Interviewer: The target is a Rieske domain-containing protein from Sulfolobaceae. Its site centres on a strand near the start of the chain, together with neighbouring strands and loops. The binder is an antibody Fv, numbered sequentially along each chain.

The target sequence is: MLTFTQINGYPVMVYNKDGINYYWLAGCPHKKRPLNDAKVYDDKIECPFHHAVFSLISGELLTPPKSKTPCINCKLVRIIVSNDKISFEGEPFIPQLPDKKS

The starting antibody is: VH: EVQLVQSGAEVKKPGSSVKVSCKASGGTFSSYNISWVRQAPGQGLEWMGVIYPEQDIANYAQKFQGRVTITADESTSTAYMELSSLRSEDTAVYYCARLGLSDNTLLYWGQGTLVTVSS VL: NFMLTQPHSVSESPGKTVTISCTRSSGNINFQQIQWYQQRPGSAPTTVIYENNKRMSGVPDRFSGSIDSSSNSASLTISGLKTEDEADYYCQSTDFLENLQVFGGGTKLTVL

Here is the predicted structure of the unmutated complex.
Amino acid sequence: MLTFTQINGYPVMVYNKDGINYYWLAGCPHKKRPLNDAKVYDDKIECPFHHAVFSLISGELLTPPKSKTPCINCKLVRIIVSNDKISFEGEPFIPQLPDKKS
Amino acid sequence: EVQLVQSGAEVKKPGSSVKVSCKASGGTFSSYNISWVRQAPGQGLEWMGVIYPEQDIANYAQKFQGRVTITADESTSTAYMELSSLRSEDTAVYYCARLGLSDNTLLYWGQGTLVTVSS
Amino acid sequence: NFMLTQPHSVSESPGKTVTISCTRSSGNINFQQIQWYQQRPGSAPTTVIYENNKRMSGVPDRFSGSIDSSSNSASLTISGLKTEDEADYYCQSTDFLENLQVFGGGTKLTVL
């Protein structure tokens, strides 16, 4: 079961499996897009932009993005919650939709 | 227990500004994020914005962008909300709320500050 | 963008059970964290339920929160209703894309 929240302004997804919570930054590392509309199945999340697939257990890339731009060190940013504070395993970012010219 | 104490009621003229304070006390205040919510007479709750003092970042609801400034002084455990270019429809009770771990959890509320905008 | 719709008022007798609904207009409520606030007349809001079903410290266990995916709604249930429960009740959730906290319109609970 996956829910979305926000912590310190960062979008966070919480995946509960068998009573264990896995906390991830709700952003795809490929081009830093939001994951709130992603497909979720079989402990996996599929980015809606370039269809990279990540494990919601390990954060590792399972299916590479359909893009000419490579995804270097491509894994979900893990969030560690301790004593009501968070830290990041990796570099956090604020996901953004693609820019549209006005 | 965590308590939030706000500054007293204010009467303001249209076109002026108001600055409301929100002092946190009780408990350990190692990191606090504060949201501001207002309530016009007889109306519901309306979210205005949030301050993340450790990051020195504030985010504002679009309706208030350009008129609201939310700040914090960590040394005094006090947050401030300033609303400029006041109109009669800004007459409301203004609340501060201390967030839990998640930004969507407004766990502790101040007593409210009535701001009346009249000519 | 989504809205949270609550009934304008509900009423019930002391000792009975009341349920206040909060219906999300779009998006799947199962992915959301819903909060509930109580506001007695002339008072500041207080938090009753957070993260769908967690009670704030000091809130009696007769207050409970739940999610119904079939109706895309959250519910606050108050059993053993007391006259002191007479208040306005607001649900709230985050519009994640707009970085905005969204409140329901509020429900006035009358205890008759």

What is our evidence?

Designer: Every structure and binding effect we discuss is a computed prediction, not a measurement.

Interviewer: What happens with heavy Leu101 to Asp plus light Asn99 to Ser?

Designer: The pair is predicted to weaken binding greatly. Heavy Leu101 in CDR-H3 rests against target Ile7, Val81 and Asp84, while light Asn99 in CDR-L3 hydrogen-bonds to target Gln6. The variant has no reliable pose. An acid may suit that greasy, partly acidic patch poorly, but either mutation could be responsible.

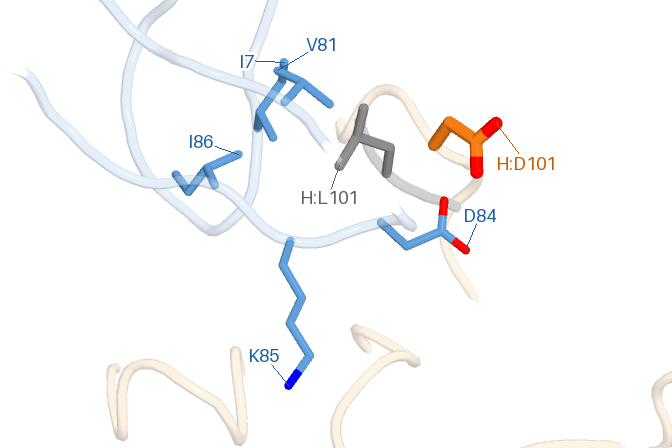
Heavy Leu101 to Asp is shown with the old side chain gray, the new one orange, and target residues including Ile7, Val81 and Asp84 blue. Here and below, any dashes link polar atoms that lie close in one sampled model; the text goes by what most predictions agree on, which may be fewer bonds.

Interviewer: And heavy Tyr52 to Ser, in CDR-H2?

Designer: The modelled interface deteriorates sharply. Tyrosine hydrogen-bonds to target Gln6 and covers target Asn8 and Gly9. Serine is probably too small to do either, and the antibody's placement becomes uncertain.

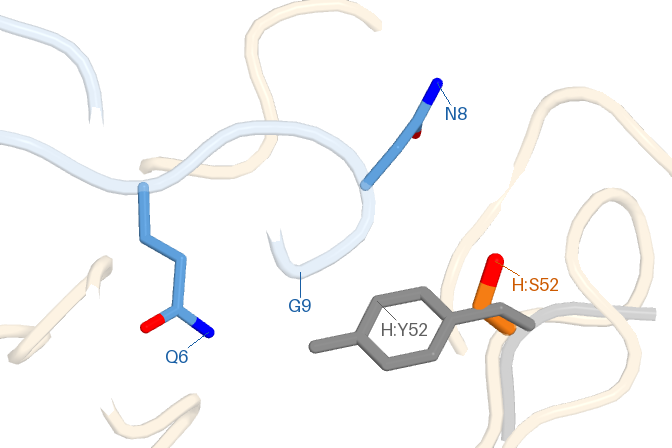
Heavy Tyr52 to Ser is overlaid on the earlier pose beside target Gln6, Asn8 and Gly9.

Interviewer: How about heavy Ser31 to Trp with heavy Gln55 to His?

Designer: Together they are expected to reduce affinity. In CDR-H1, tryptophan meets target Asn8 and Lys85, where serine only grazes the latter. However, histidine loses glutamine's faint contact with target Asn8, and the salt bridge from heavy Glu54 to target Lys85 disappears, perhaps outweighing the added packing.

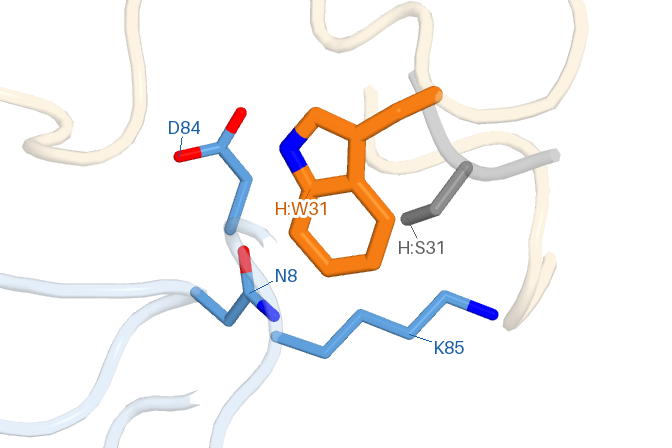
Heavy Ser31 to Trp appears with target Asn8, Asp84 and Lys85.

Interviewer: What does heavy Asn33 to Met do?

Designer: It is predicted to weaken binding severely. This CDR-H1 asparagine hydrogen-bonds to target Asn8, and no dependable pose emerges with methionine. The spot seems to favor a short, polar partner.

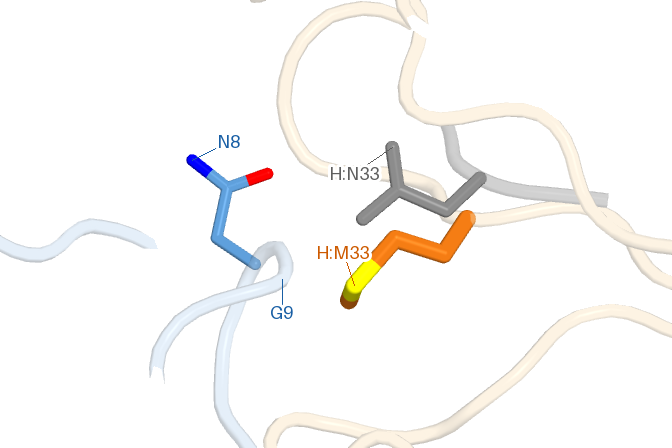
Heavy Asn33 to Met is drawn beside target Asn8 and Gly9.

Interviewer: And light Phe31 to Arg, in CDR-L1?

Designer: The modelled interface improves, and this becomes the working design. Arginine keeps the backbone hydrogen bond with target Phe4, adds packing there, and bonds to the backbone of target Asn36 and Ala38, which a phenyl ring cannot do. Elsewhere, heavy Ser102 gains contact with target Tyr23, while losses include the heavy Glu54 salt bridge.

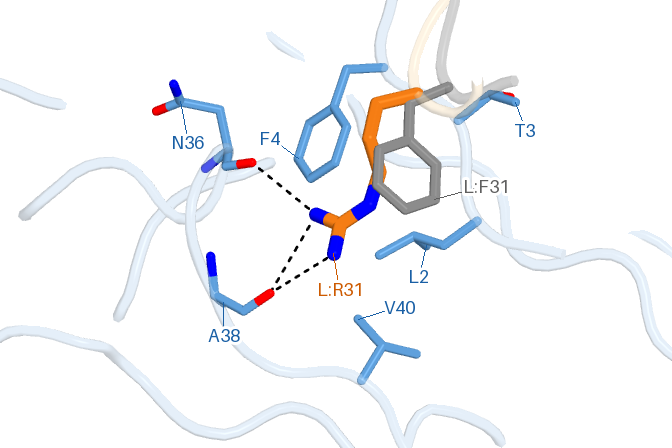
Light Phe31 to Arg appears with target Phe4, Asn36 and Ala38.

Interviewer: What about light Arg31 to Lys?

Designer: That is expected to reduce affinity. Lysine holds on to target Phe4 but loses the bonds to target Asn36 and Ala38. Positive charge alone seems insufficient without arginine's spread of hydrogen-bond donors.

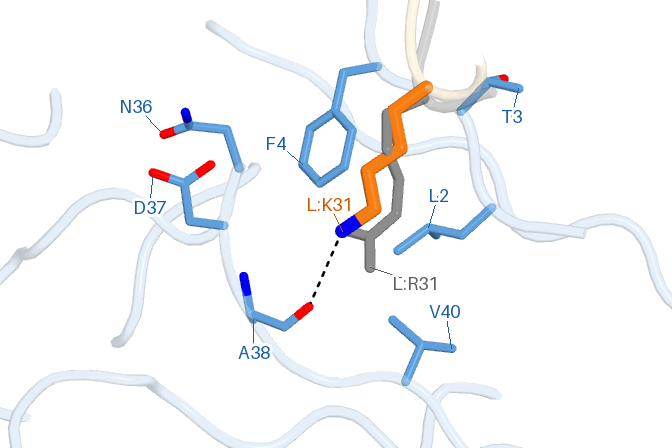
Light Arg31 to Lys is shown near target Phe4, Asn36 and Ala38.

Interviewer: How does heavy Asp103 to Asn fare with heavy Asn104 to Ser?

Designer: The modelled interface deteriorates greatly, leaving no trustworthy pose. In the working design these CDR-H3 residues only brush the target around Thr5 and Gln6, so their contacts don't explain so large an effect.

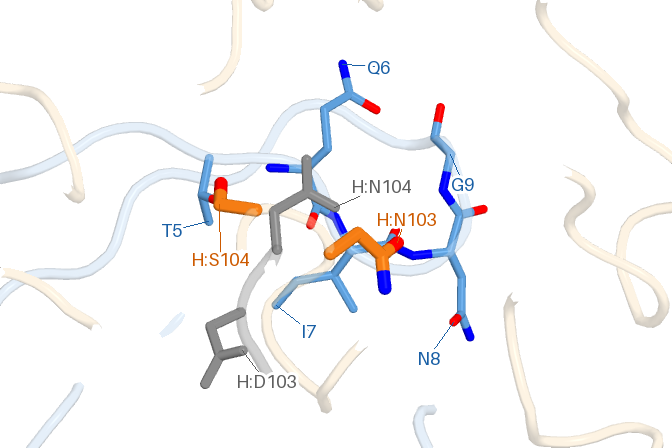
Heavy Asp103 to Asn and Asn104 to Ser are overlaid on the earlier pose along target Thr5 through Gly9.

Interviewer: And light Phe96 to Gln, in CDR-L3?

Designer: This is predicted to weaken binding drastically. Phenylalanine nestles among target Phe4, Thr5, Pro11, Ala26 and Asn36. The glutamine variant cannot be placed reliably, plausibly because a polar amide replaces that hydrophobic packing poorly.

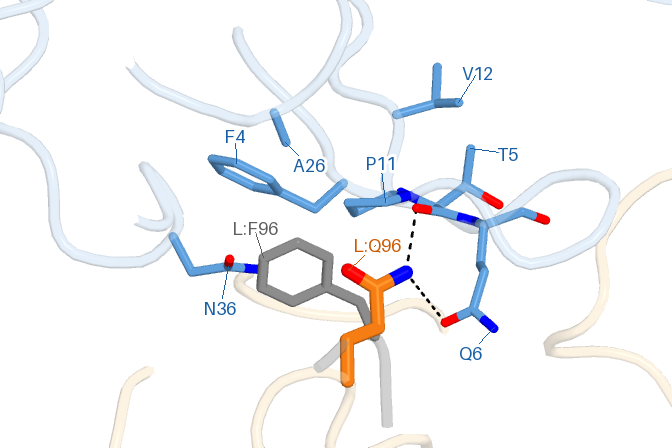
Light Phe96 to Gln is drawn with target Phe4, Thr5, Pro11, Ala26 and Asn36.

Interviewer: What comes of heavy Leu101 to Tyr?

Designer: It is expected to reduce affinity greatly. Leucine now lies against target Asp84 and Ile86. Tyrosine yields no convincing pose, and its ring may be too bulky there.

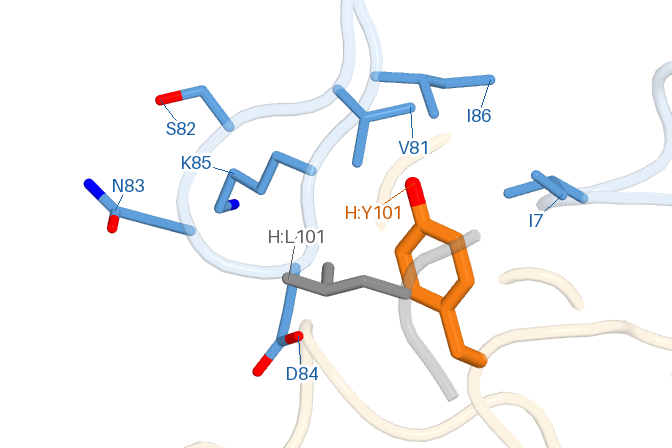
Heavy Leu101 to Tyr appears beside target Val81, Asp84 and Ile86.

Interviewer: And heavy Tyr52 to His with heavy Asn104 to Asp?

Designer: The modelled interface deteriorates steeply. Histidine still covers target Asn8 and Gly9, and aspartate turns a glancing contact with target Thr5 into a hydrogen bond. Other contacts come and go, with light Gln33 losing its bond to target Thr3, but none clearly accounts for the drop.

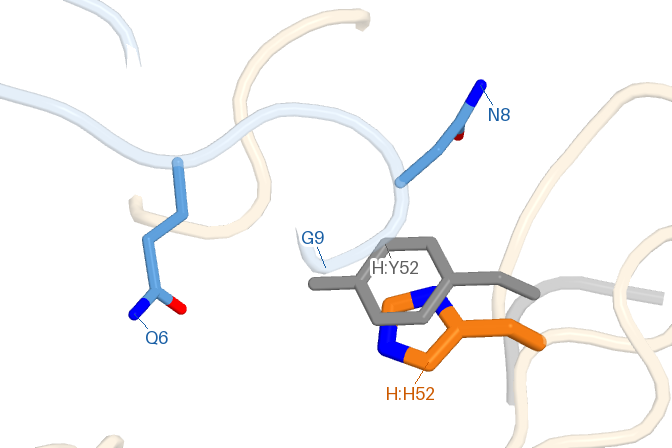
Heavy Tyr52 to His is shown with target Gln6, Asn8 and Gly9.

Interviewer: What about heavy Gln55 to Arg, in CDR-H2?

Designer: This mutation is predicted to strengthen binding and joins light Arg31 in the working design. Glutamine simply leans on target Asn8, whereas arginine hydrogen-bonds to that residue's backbone and reaches target Tyr10. Its length and donor groups probably suit this loop.

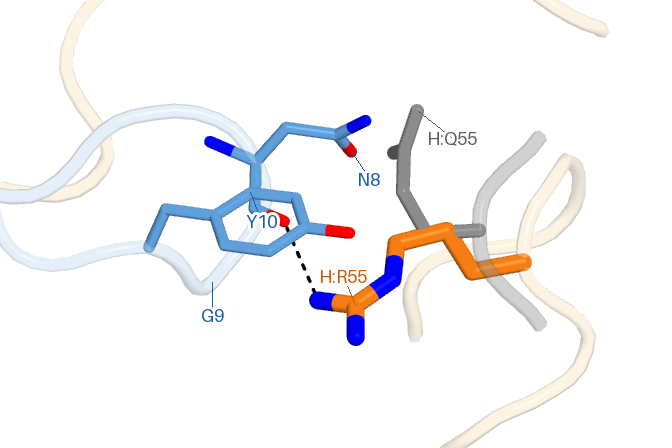
Heavy Gln55 to Arg appears with target Asn8, Gly9 and Tyr10.

Interviewer: How about heavy Asp103 to Gly plus heavy Asn104 to Thr?

Designer: The combination is expected to reduce affinity. Heavy Asp103 now engages target Gln6 through Gly9, and glycine retains only the backbone bond with target Gln6. Threonine touches target Thr5 without asparagine's hydrogen bond.

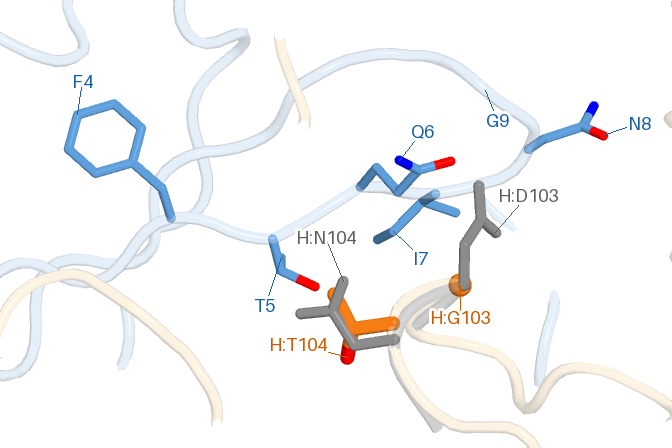
Heavy Asp103 to Gly and Asn104 to Thr are drawn along target Phe4 through Gly9.

Interviewer: And heavy Asp103 to Gly alone?

Designer: Predicted binding is essentially unchanged, and the working design keeps aspartate. Glycine gives up the side-chain contacts, but its backbone bonds to target Thr5 and Gln6. The acid therefore looks dispensable, which points to heavy Thr104 as the liability in the previous pair.

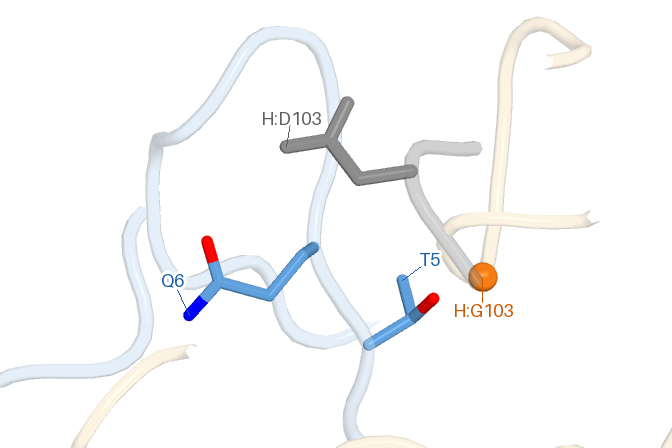
Heavy Asp103 to Gly is shown near target Thr5 and Gln6, with the old binder overlaid on the new pose.

Interviewer: What does heavy Leu101 to His do?

Designer: The modelled interface deteriorates. Leucine's contact, currently with target Ile7, gives way to histidine's with target Val81. Alongside the aspartate and tyrosine variants, this suggests a preference for a moderately sized aliphatic side chain.

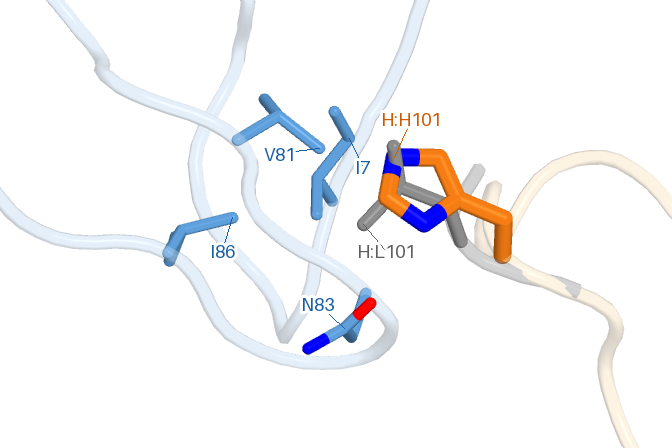
Heavy Leu101 to His appears with target Ile7, Val81, Asn83 and Ile86.

Interviewer: And heavy Ser102 to Leu with light Phe96 to Ile?

Designer: They are expected to enhance affinity, and both enter the working design. Leucine trades serine's hydrogen bond to target Thr5 for hydrophobic contact with target Ile7, Tyr23 and Val81. Isoleucine preserves packing against target Phe4 and Thr5, and its backbone bonds to target Gln6. Burying more nonpolar surface may help, though neither mutation can be credited alone.

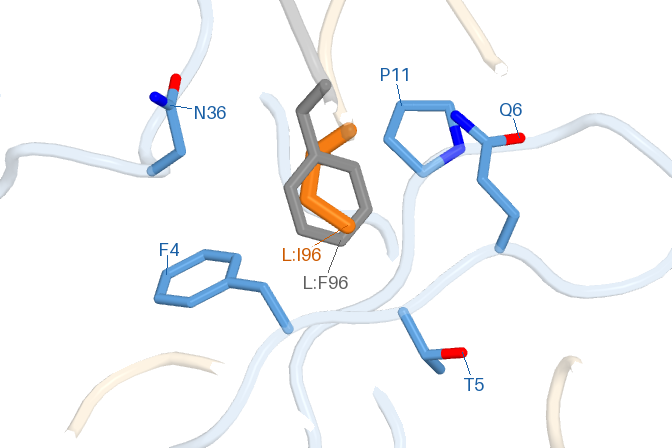
Light Phe96 to Ile is drawn beside target Phe4, Thr5 and Gln6.

Interviewer: What about light Asn52 to Tyr, in CDR-L2?

Designer: It is predicted to weaken binding. Asparagine skims target Thr3, while tyrosine rests on target Met1. A possibly mobile chain end may offer little, but the contacts leave the loss unexplained.

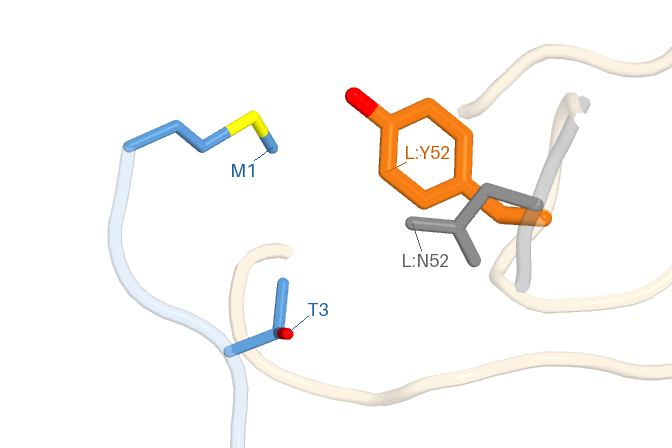
Light Asn52 to Tyr is shown with target Met1 and Thr3.

Interviewer: How does heavy Arg55 to Tyr fare?

Designer: Here the modelled interface deteriorates. Tyrosine still touches target Asn8 but lacks arginine's bonds to the backbone of target Asn8 and Gly9 and its contact with target Tyr10. Bulk apparently cannot replace those donors.

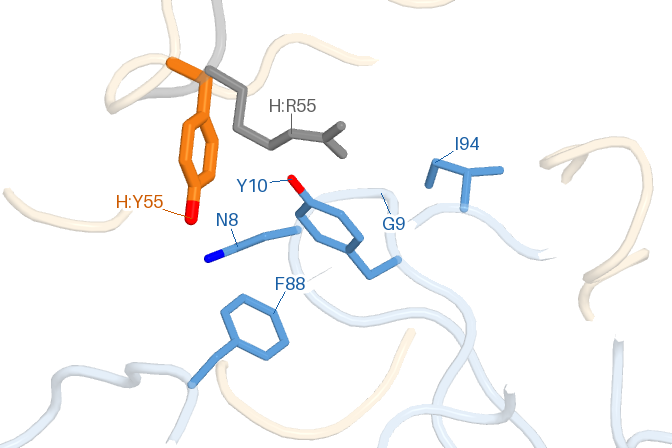
Heavy Arg55 to Tyr appears near target Asn8, Gly9 and Tyr10.

Interviewer: And light Arg31 to Asn?

Designer: That is expected to reduce affinity. The contacts with target Phe4 survive, but the bonds to target Asn36 and Ala38 vanish, as with lysine. Both reach and a multi-donor tip seem necessary.

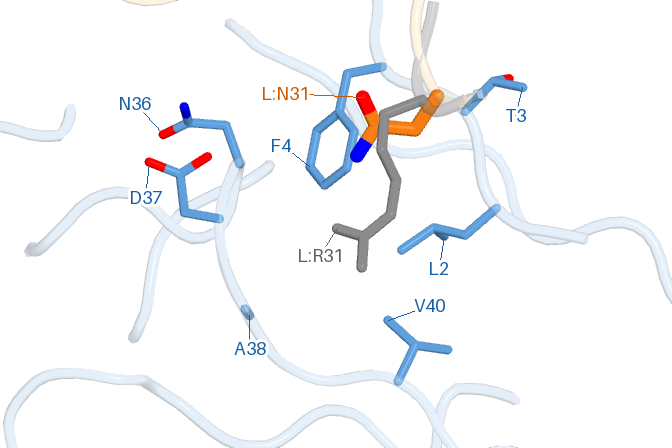
Light Arg31 to Asn is drawn with target Phe4, Asn36 and Ala38.

Interviewer: Which design comes out best overall?

Designer: The one carrying heavy Gln55 to Arg, heavy Ser102 to Leu, light Phe31 to Arg and light Phe96 to Ile. Together these are predicted to strengthen binding greatly over the start, with a confidently modelled interface.

Its sequence is: VH: EVQLVQSGAEVKKPGSSVKVSCKASGGTFSSYNISWVRQAPGQGLEWMGVIYPERDIANYAQKFQGRVTITADESTSTAYMELSSLRSEDTAVYYCARLGLLDNTLLYWGQGTLVTVSS VL: NFMLTQPHSVSESPGKTVTISCTRSSGNINRQQIQWYQQRPGSAPTTVIYENNKRMSGVPDRFSGSIDSSSNSASLTISGLKTEDEADYYCQSTDILENLQVFGGGTKLTVL

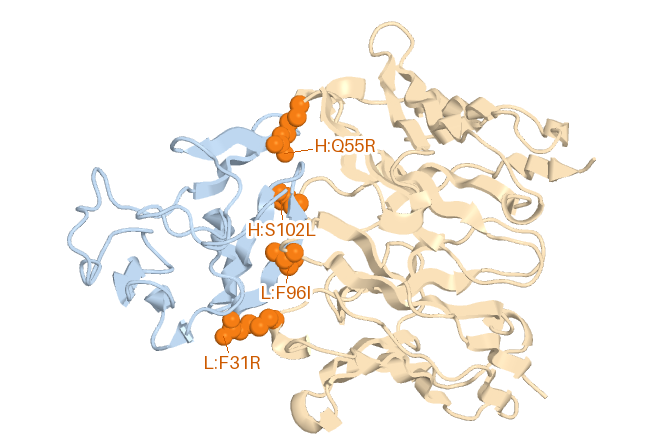
The whole final complex shows the target in pale blue and the binder in pale orange, with side chains that differ from the start as orange spheres.

Interviewer: So what does this target want from a binder?

Designer: The predictions favor arginines that reach the target's loop backbones: light Arg31 for target Asn36 and Ala38, and heavy Arg55 for target Asn8 and Gly9. Around target Asn8, they also favor keeping the short amide of heavy Asn33 and the ring of heavy Tyr52.

Hydrophobic side chains supply much of the remaining interface. Heavy Leu101 meets target Asp84 and Ile86, heavy Leu102 covers target Ile7, Tyr23 and Val81, and light Ile96 sits against target Phe4 and Thr5, near light Gln33's hydrogen bonds to target Thr3 and Thr5.

The models discourage replacing either arginine, putting polar or aromatic groups at heavy position 101, glutamine at light position 96, or tyrosine at light position 52. Heavy Asp103 tolerates glycine, but heavy Asn104 seems worth keeping, although that evidence comes only from paired mutations.